Substitutions in a nanobody designed against a Pseudomonas transcriptional repressor

The target is a transcriptional repressor from Pseudomonas matsuisoli, possibly a single domain of the full protein.

Target sequence: MAKARQKATRLTANQQHVMTALEAAKVPLGAYALLENLRGTGINAPMQVYRALRVLTSYGLAHRIETLDAYVASQSPQGHASFTAFAICDCCGQVEAFTDQALTHSLRDWMARTHFAAGESTIEVHGNCASCANESPNRSDR

The binder is a 113-residue nanobody with this starting sequence: EVQLVESGGGVVQPGGSLRLSCVASRIDISRTAIAWYRQTPGNQRDWLATINTLNRISYADSVKGRFTVSRDNAKNTVYLQMNSLRPEDTALYYCRDRSNGYWGQGTLVTVSS

Residues are numbered sequentially along each chain, without an antibody numbering scheme. Every structure and binding effect described here is inferred by computation, and none has been measured.

The site on the target has three main parts. A loop running from E66 to L68 faces the nanobody's CDR1 and CDR2. The stretch from C89 to G93, with acidic D90 in its loop and H126 on a nearby strand, meets CDR2, CDR3 and the framework. Finally, G30 and the helical residues Y32 and A33 lie against CDR3. Each variant is compared with the parent sequence, meaning the best design up to that point.

The first variant combines A33Q in CDR1 with N100Y in CDR3, and it comes out far behind in the prediction. In the parent, binder A33 rests against target L68, while binder N100 lies on target Y32 and hydrogen-bonds to the backbone of target Y32 and A33. The variant cannot be placed reliably on the target. Both new side chains are larger, so crowding is plausible, but either could be responsible.

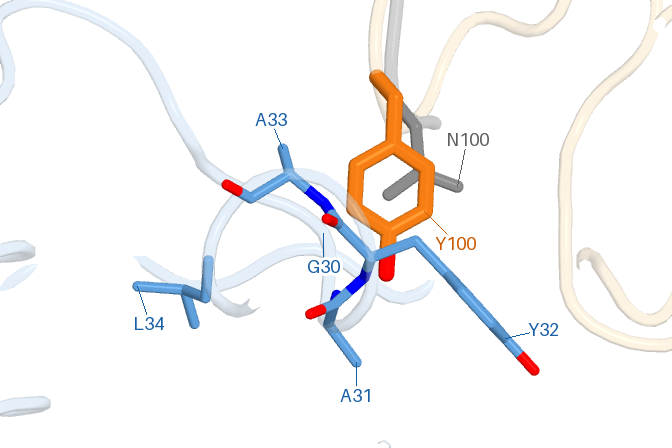
N100Y laid onto the parent's pose near target G30 to L34, with the old side chain gray, the new one orange and target residues blue. Here and below, any dashes link polar atoms that lie close in one sampled model; a bond that most other predictions lack is treated as absent in the text.

R98N, in CDR3, leaves the score about where it was. The arginine hydrogen-bonds to the backbone of target C89 and D90 and touches G93, whereas the shorter asparagine only grazes target L68, D90 and G93. Binder L54 gains a contact with target E66. The arginine's bonds may therefore be worth little overall, although the new contact could mask a loss. The parent stays.

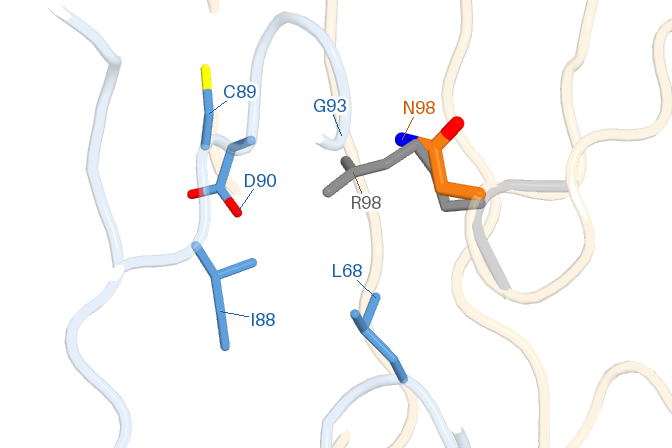
R98N beside target L68, C89, D90 and G93.

Pairing N52F in CDR2 with R98D is predicted to destabilize the complex severely. Binder N52 normally sits against target T67, but this variant has no dependable bound structure. An aspartate at 98 would bring negative charge close to target D90, and a phenylalanine at 52 may be too bulky. The result does not separate these explanations.

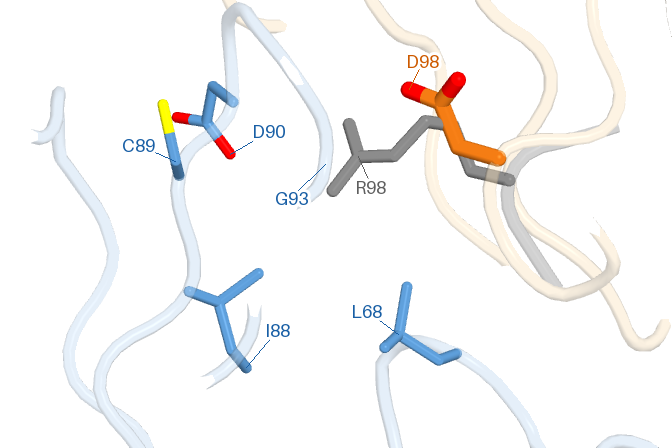
R98D laid onto the parent's pose near target L68, C89, D90 and G93.

With A33F alone, the modelled interface deteriorates. The phenylalanine touches target L68 just as the alanine does, so the contacts do not explain the loss. The ring finds no additional partner, and the space may simply suit a small side chain.

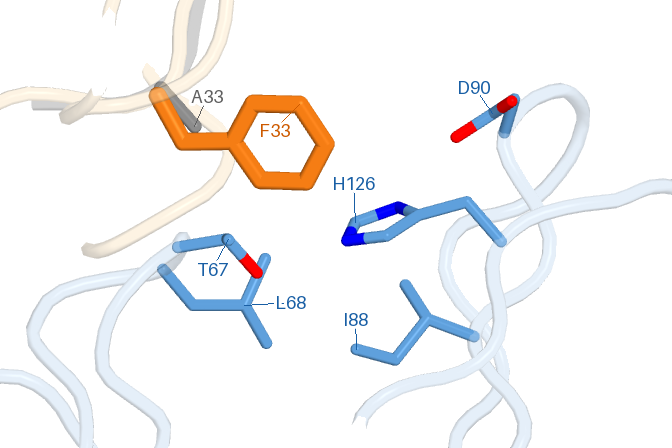
A33F with target T67, L68, I88, D90 and H126.

The CDR3 substitutions R96K and R98K together are far inferior by the score. In the parent, binder R96 brushes target C92 and R98 bonds to the backbone of target C89 and D90. With the lysines, the binding position becomes uncertain. Lysine keeps arginine's charge but lacks its flat, branched hydrogen-bonding group, so preserving charge is evidently insufficient for this pair.

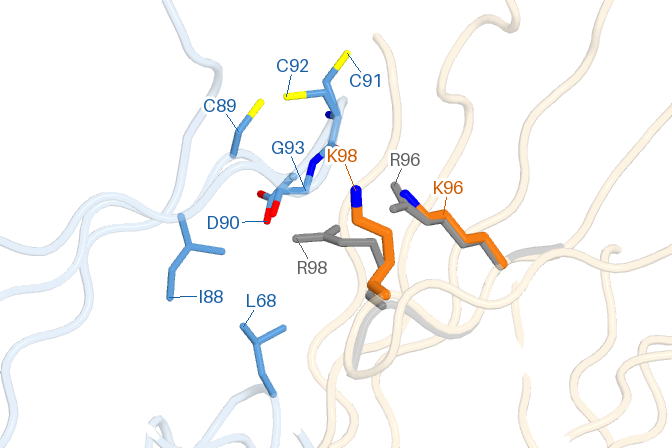
R96K and R98K laid onto the parent's pose near target L68 and I88 to G93.

N52Q with T53R, both in CDR2, comes out behind in the prediction. Q52 keeps the contact with target T67 and adds hydrogen bonds to target D90 and H126. R53 forms a salt bridge with target E66, but it approaches the like charge of target R64 and gives up the threonine's contact with L68 and one of its bonds to the T67 backbone. Repulsion and lost fit may outweigh the gains, a reminder that new polar contacts need not improve a design.

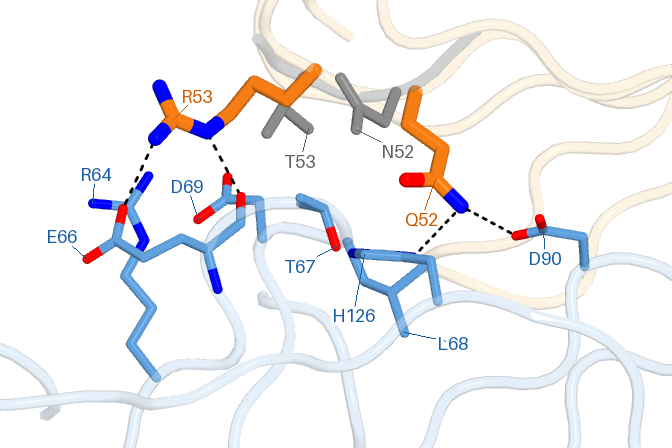
N52Q and T53R with target R64, E66, T67, L68, D90 and H126.

When R56H in CDR2 is combined with R98F, the modelled interface improves greatly. H56 has no lasting contact, so the arginine's salt bridge to target D90 and hydrogen bond to H126 disappear. F98 exchanges backbone hydrogen bonds for a snug fit against target L68, D90, C92 and G93. The nanobody also shifts, and binder E1 no longer lies near the like-charged target E36. Burial of the ring is an attractive explanation, though this variant cannot divide the credit. Both substitutions enter the parent sequence.

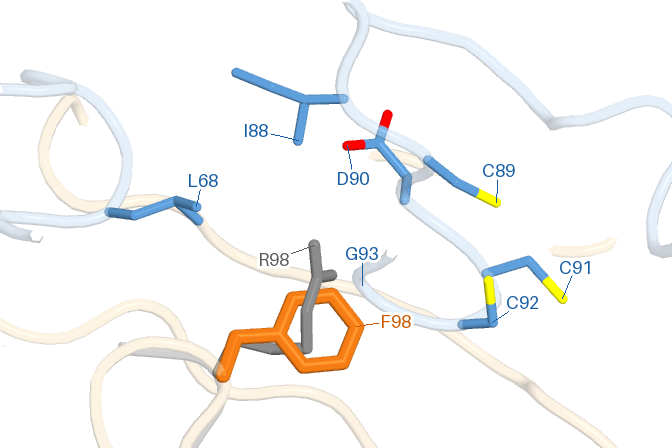
R98F with target L68 and I88 to G93.

N55G, in CDR2, is predicted to be harmless but brings no clear gain. Neither asparagine nor glycine engages the target consistently, which suggests that this side chain matters little to the interface. The parent keeps N55.

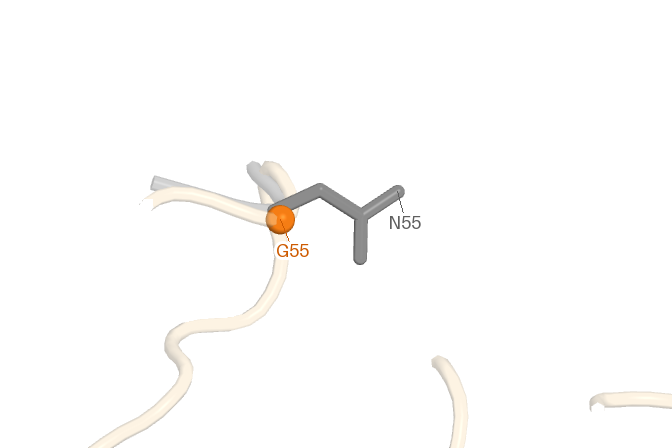
N55G, with no target residue close enough to be drawn.

F98P is inferior by the score. The phenylalanine's contacts with target L68, D90, C92 and G93 vanish, and proline makes no stable ones in their place. Its small ring probably cannot reach across this surface, and it may also constrain the CDR3 backbone.

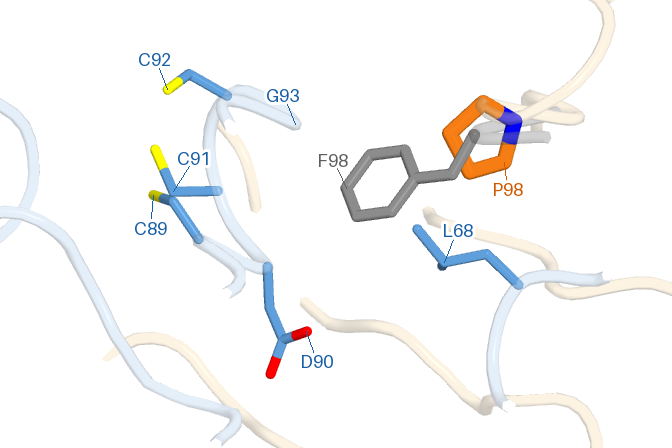
F98P near target L68 and C89 to G93.

T32L, in CDR1, is predicted to stabilize the complex. Neither the threonine nor the leucine is in sustained contact with the target, so the contacts offer no explanation. An indirect effect on the shape of CDR1 is possible. The parent sequence now carries T32L, R56H and R98F.

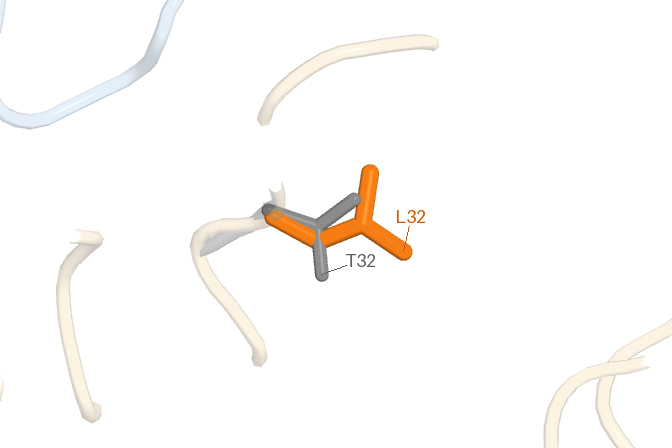
T32L, with no target residue near enough to appear.

A variant bearing N52L and F98M falls behind in the prediction. L52 keeps the contact with target T67 and also reaches H126, but M98 retains only target C92 from the phenylalanine's partners. Binder L54 loses touch with target T67, and binder S58 no longer nestles against target D90. A flexible methionine may cover the surface less well than a flat ring, although N52L could share the blame.

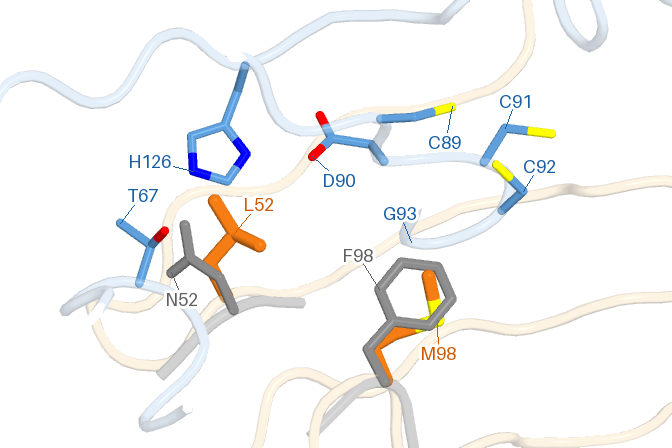
N52L and F98M with target T67, C89 to G93 and H126.

The modelled interface deteriorates with R96W. In the current parent, binder R96 donates a hydrogen bond to the backbone of target C92, while the tryptophan makes no persistent contact. The likely cost is that bond, with no hydrophobic contact to compensate.

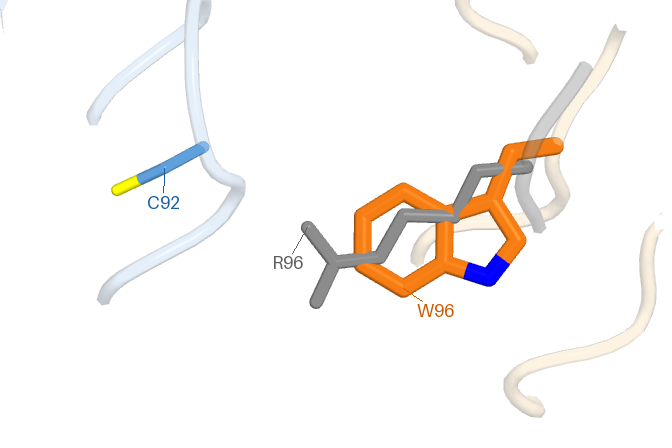
R96W near target C92.

N100H is predicted to be very harmful. The histidine still lies against target G30 and Y32 and also touches target A33, and binder S99 gains a contact with target L68. However, the asparagine's hydrogen bonds to the backbone of target Y32 and A33 are gone. Backbone groups near the start of a helix often need a precisely placed partner, a role that a small amide appears to fill better here than a ring.

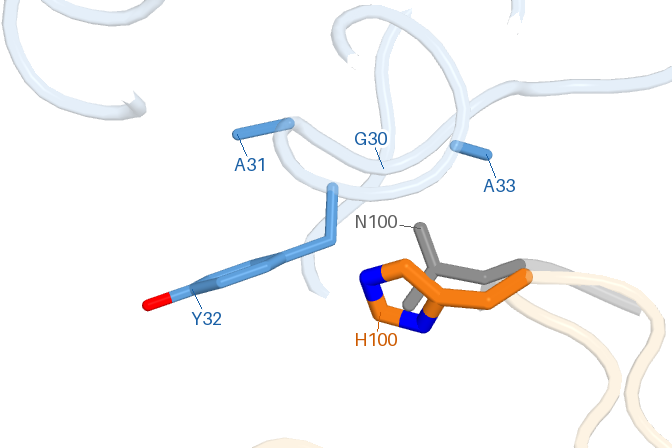
N100H with target G30, A31, Y32 and A33.

F98R, which restores the starting residue, comes out far behind in the prediction. The arginine recovers its bonds to the backbone of target C89 and D90, but the ring's broad contact is lost, along with the bond from binder R96 to target C92. Because only position 98 changes, this comparison shows that phenylalanine matters to the current parent's score. The separate contribution of R56H remains unknown.

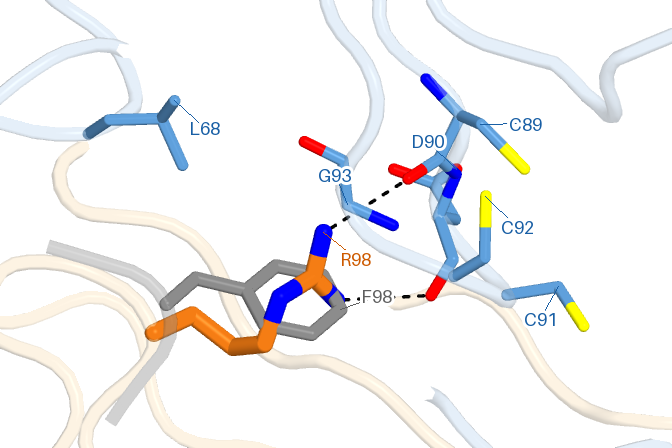
F98R with target L68 and C89 to G93.

R31Q in CDR1 together with R96W is far inferior by the score. In the parent, binder R31 forms a salt bridge with target D69 and both leans on and hydrogen-bonds to target Y50. The neutral glutamine only skims D69, and W96 again lacks the bond to target C92. Since R96W alone costs less in the same parent, the lost R31 interactions probably add to the damage.

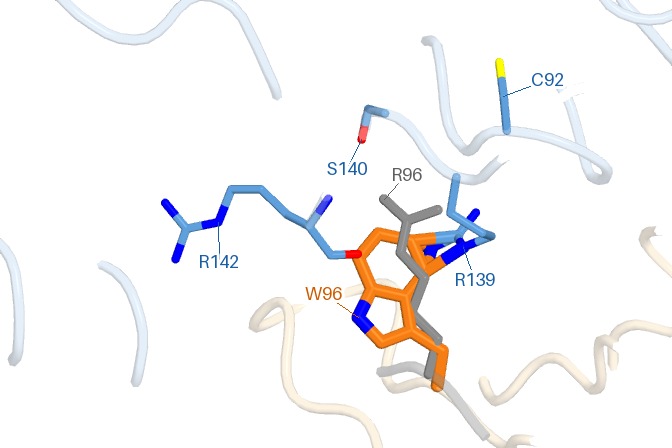
R96W with target C92, R139, S140 and R142.

I27M in CDR1 and N100A are jointly predicted to destabilize the complex. M27 preserves the isoleucine's contact with target Y32, but A100 loses the asparagine's backbone bonds and scarcely reaches target A33. Neighboring binder S99 loses its hydrogen bonds to target G30 and L68, and binder E1 again approaches target E36. This fits an anchoring role for N100, though an effect of I27M cannot be excluded.

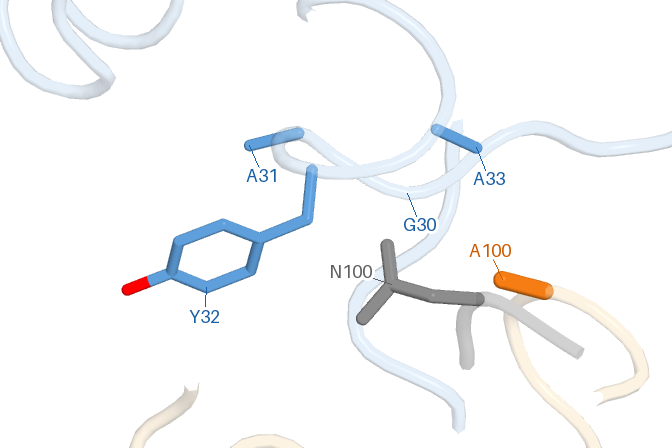
N100A near target G30, A31, Y32 and A33.

With T50D, in CDR2, the modelled interface deteriorates sharply. The threonine sits against target D90 and hydrogen-bonds to its backbone, whereas the variant yields no trustworthy placement. Aspartate probably fails because it lacks the hydroxyl donor and puts a negative charge beside another acid.

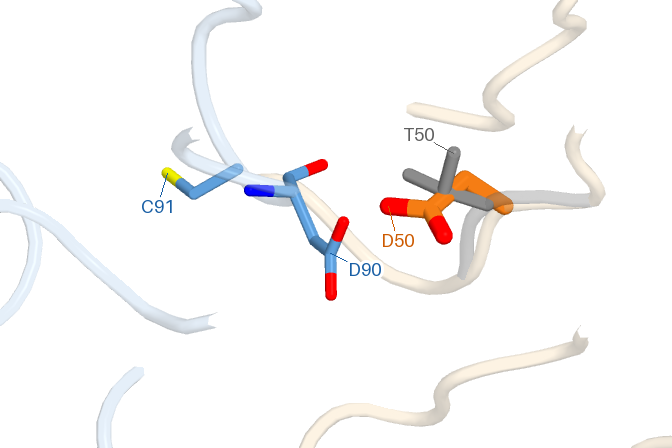
T50D laid onto the parent's pose beside target D90 and C91.

The best design overall carries T32L, R56H and R98F. It is far superior to the starting nanobody by the score, and its interface is predicted with confidence.

Final sequence: EVQLVESGGGVVQPGGSLRLSCVASRIDISRLAIAWYRQTPGNQRDWLATINTLNHISYADSVKGRFTVSRDNAKNTVYLQMNSLRPEDTALYYCRDFSNGYWGQGTLVTVSS

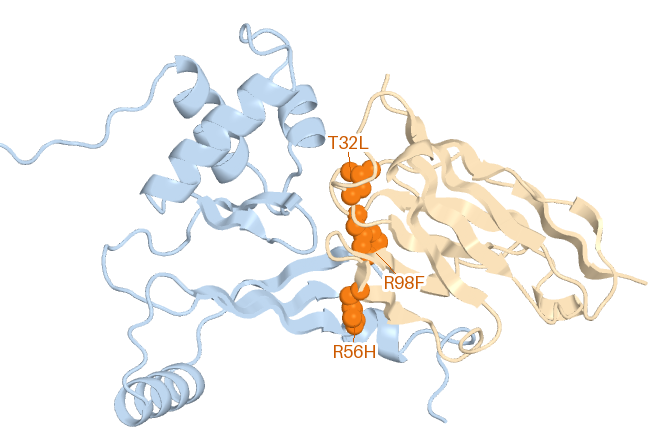
The final complex, with the target pale blue, the binder pale orange and the side chains that differ from the start as orange spheres.

For this target, the predictions favor an aromatic ring at binder position 98, spread across target L68, D90, C92 and G93, with polar residues bonding to the backbone nearby. These include binder T50 at target D90 and binder R96 at target C92. Framework Y37 and W47 and CDR2 S58 also engage this loop, though they are untested. At the target's Y32 helix, the small amide of binder N100 is preferred, and a positive side chain at binder position 31 appears to suit target D69 and Y50.

Along the target's E66 to L68 loop, the predictions favor keeping binder A33 small, and no variant that replaces N52 or T53 comes out ahead. Leucine at binder position 32 is predicted to help without a direct contact, while position 55 tolerates glycine and position 56 need not form a salt bridge. The changes to avoid are those that add bulk at binder position 33, put an acid next to target D90, or remove the backbone hydrogen bonds made by binder T50, R96 and N100.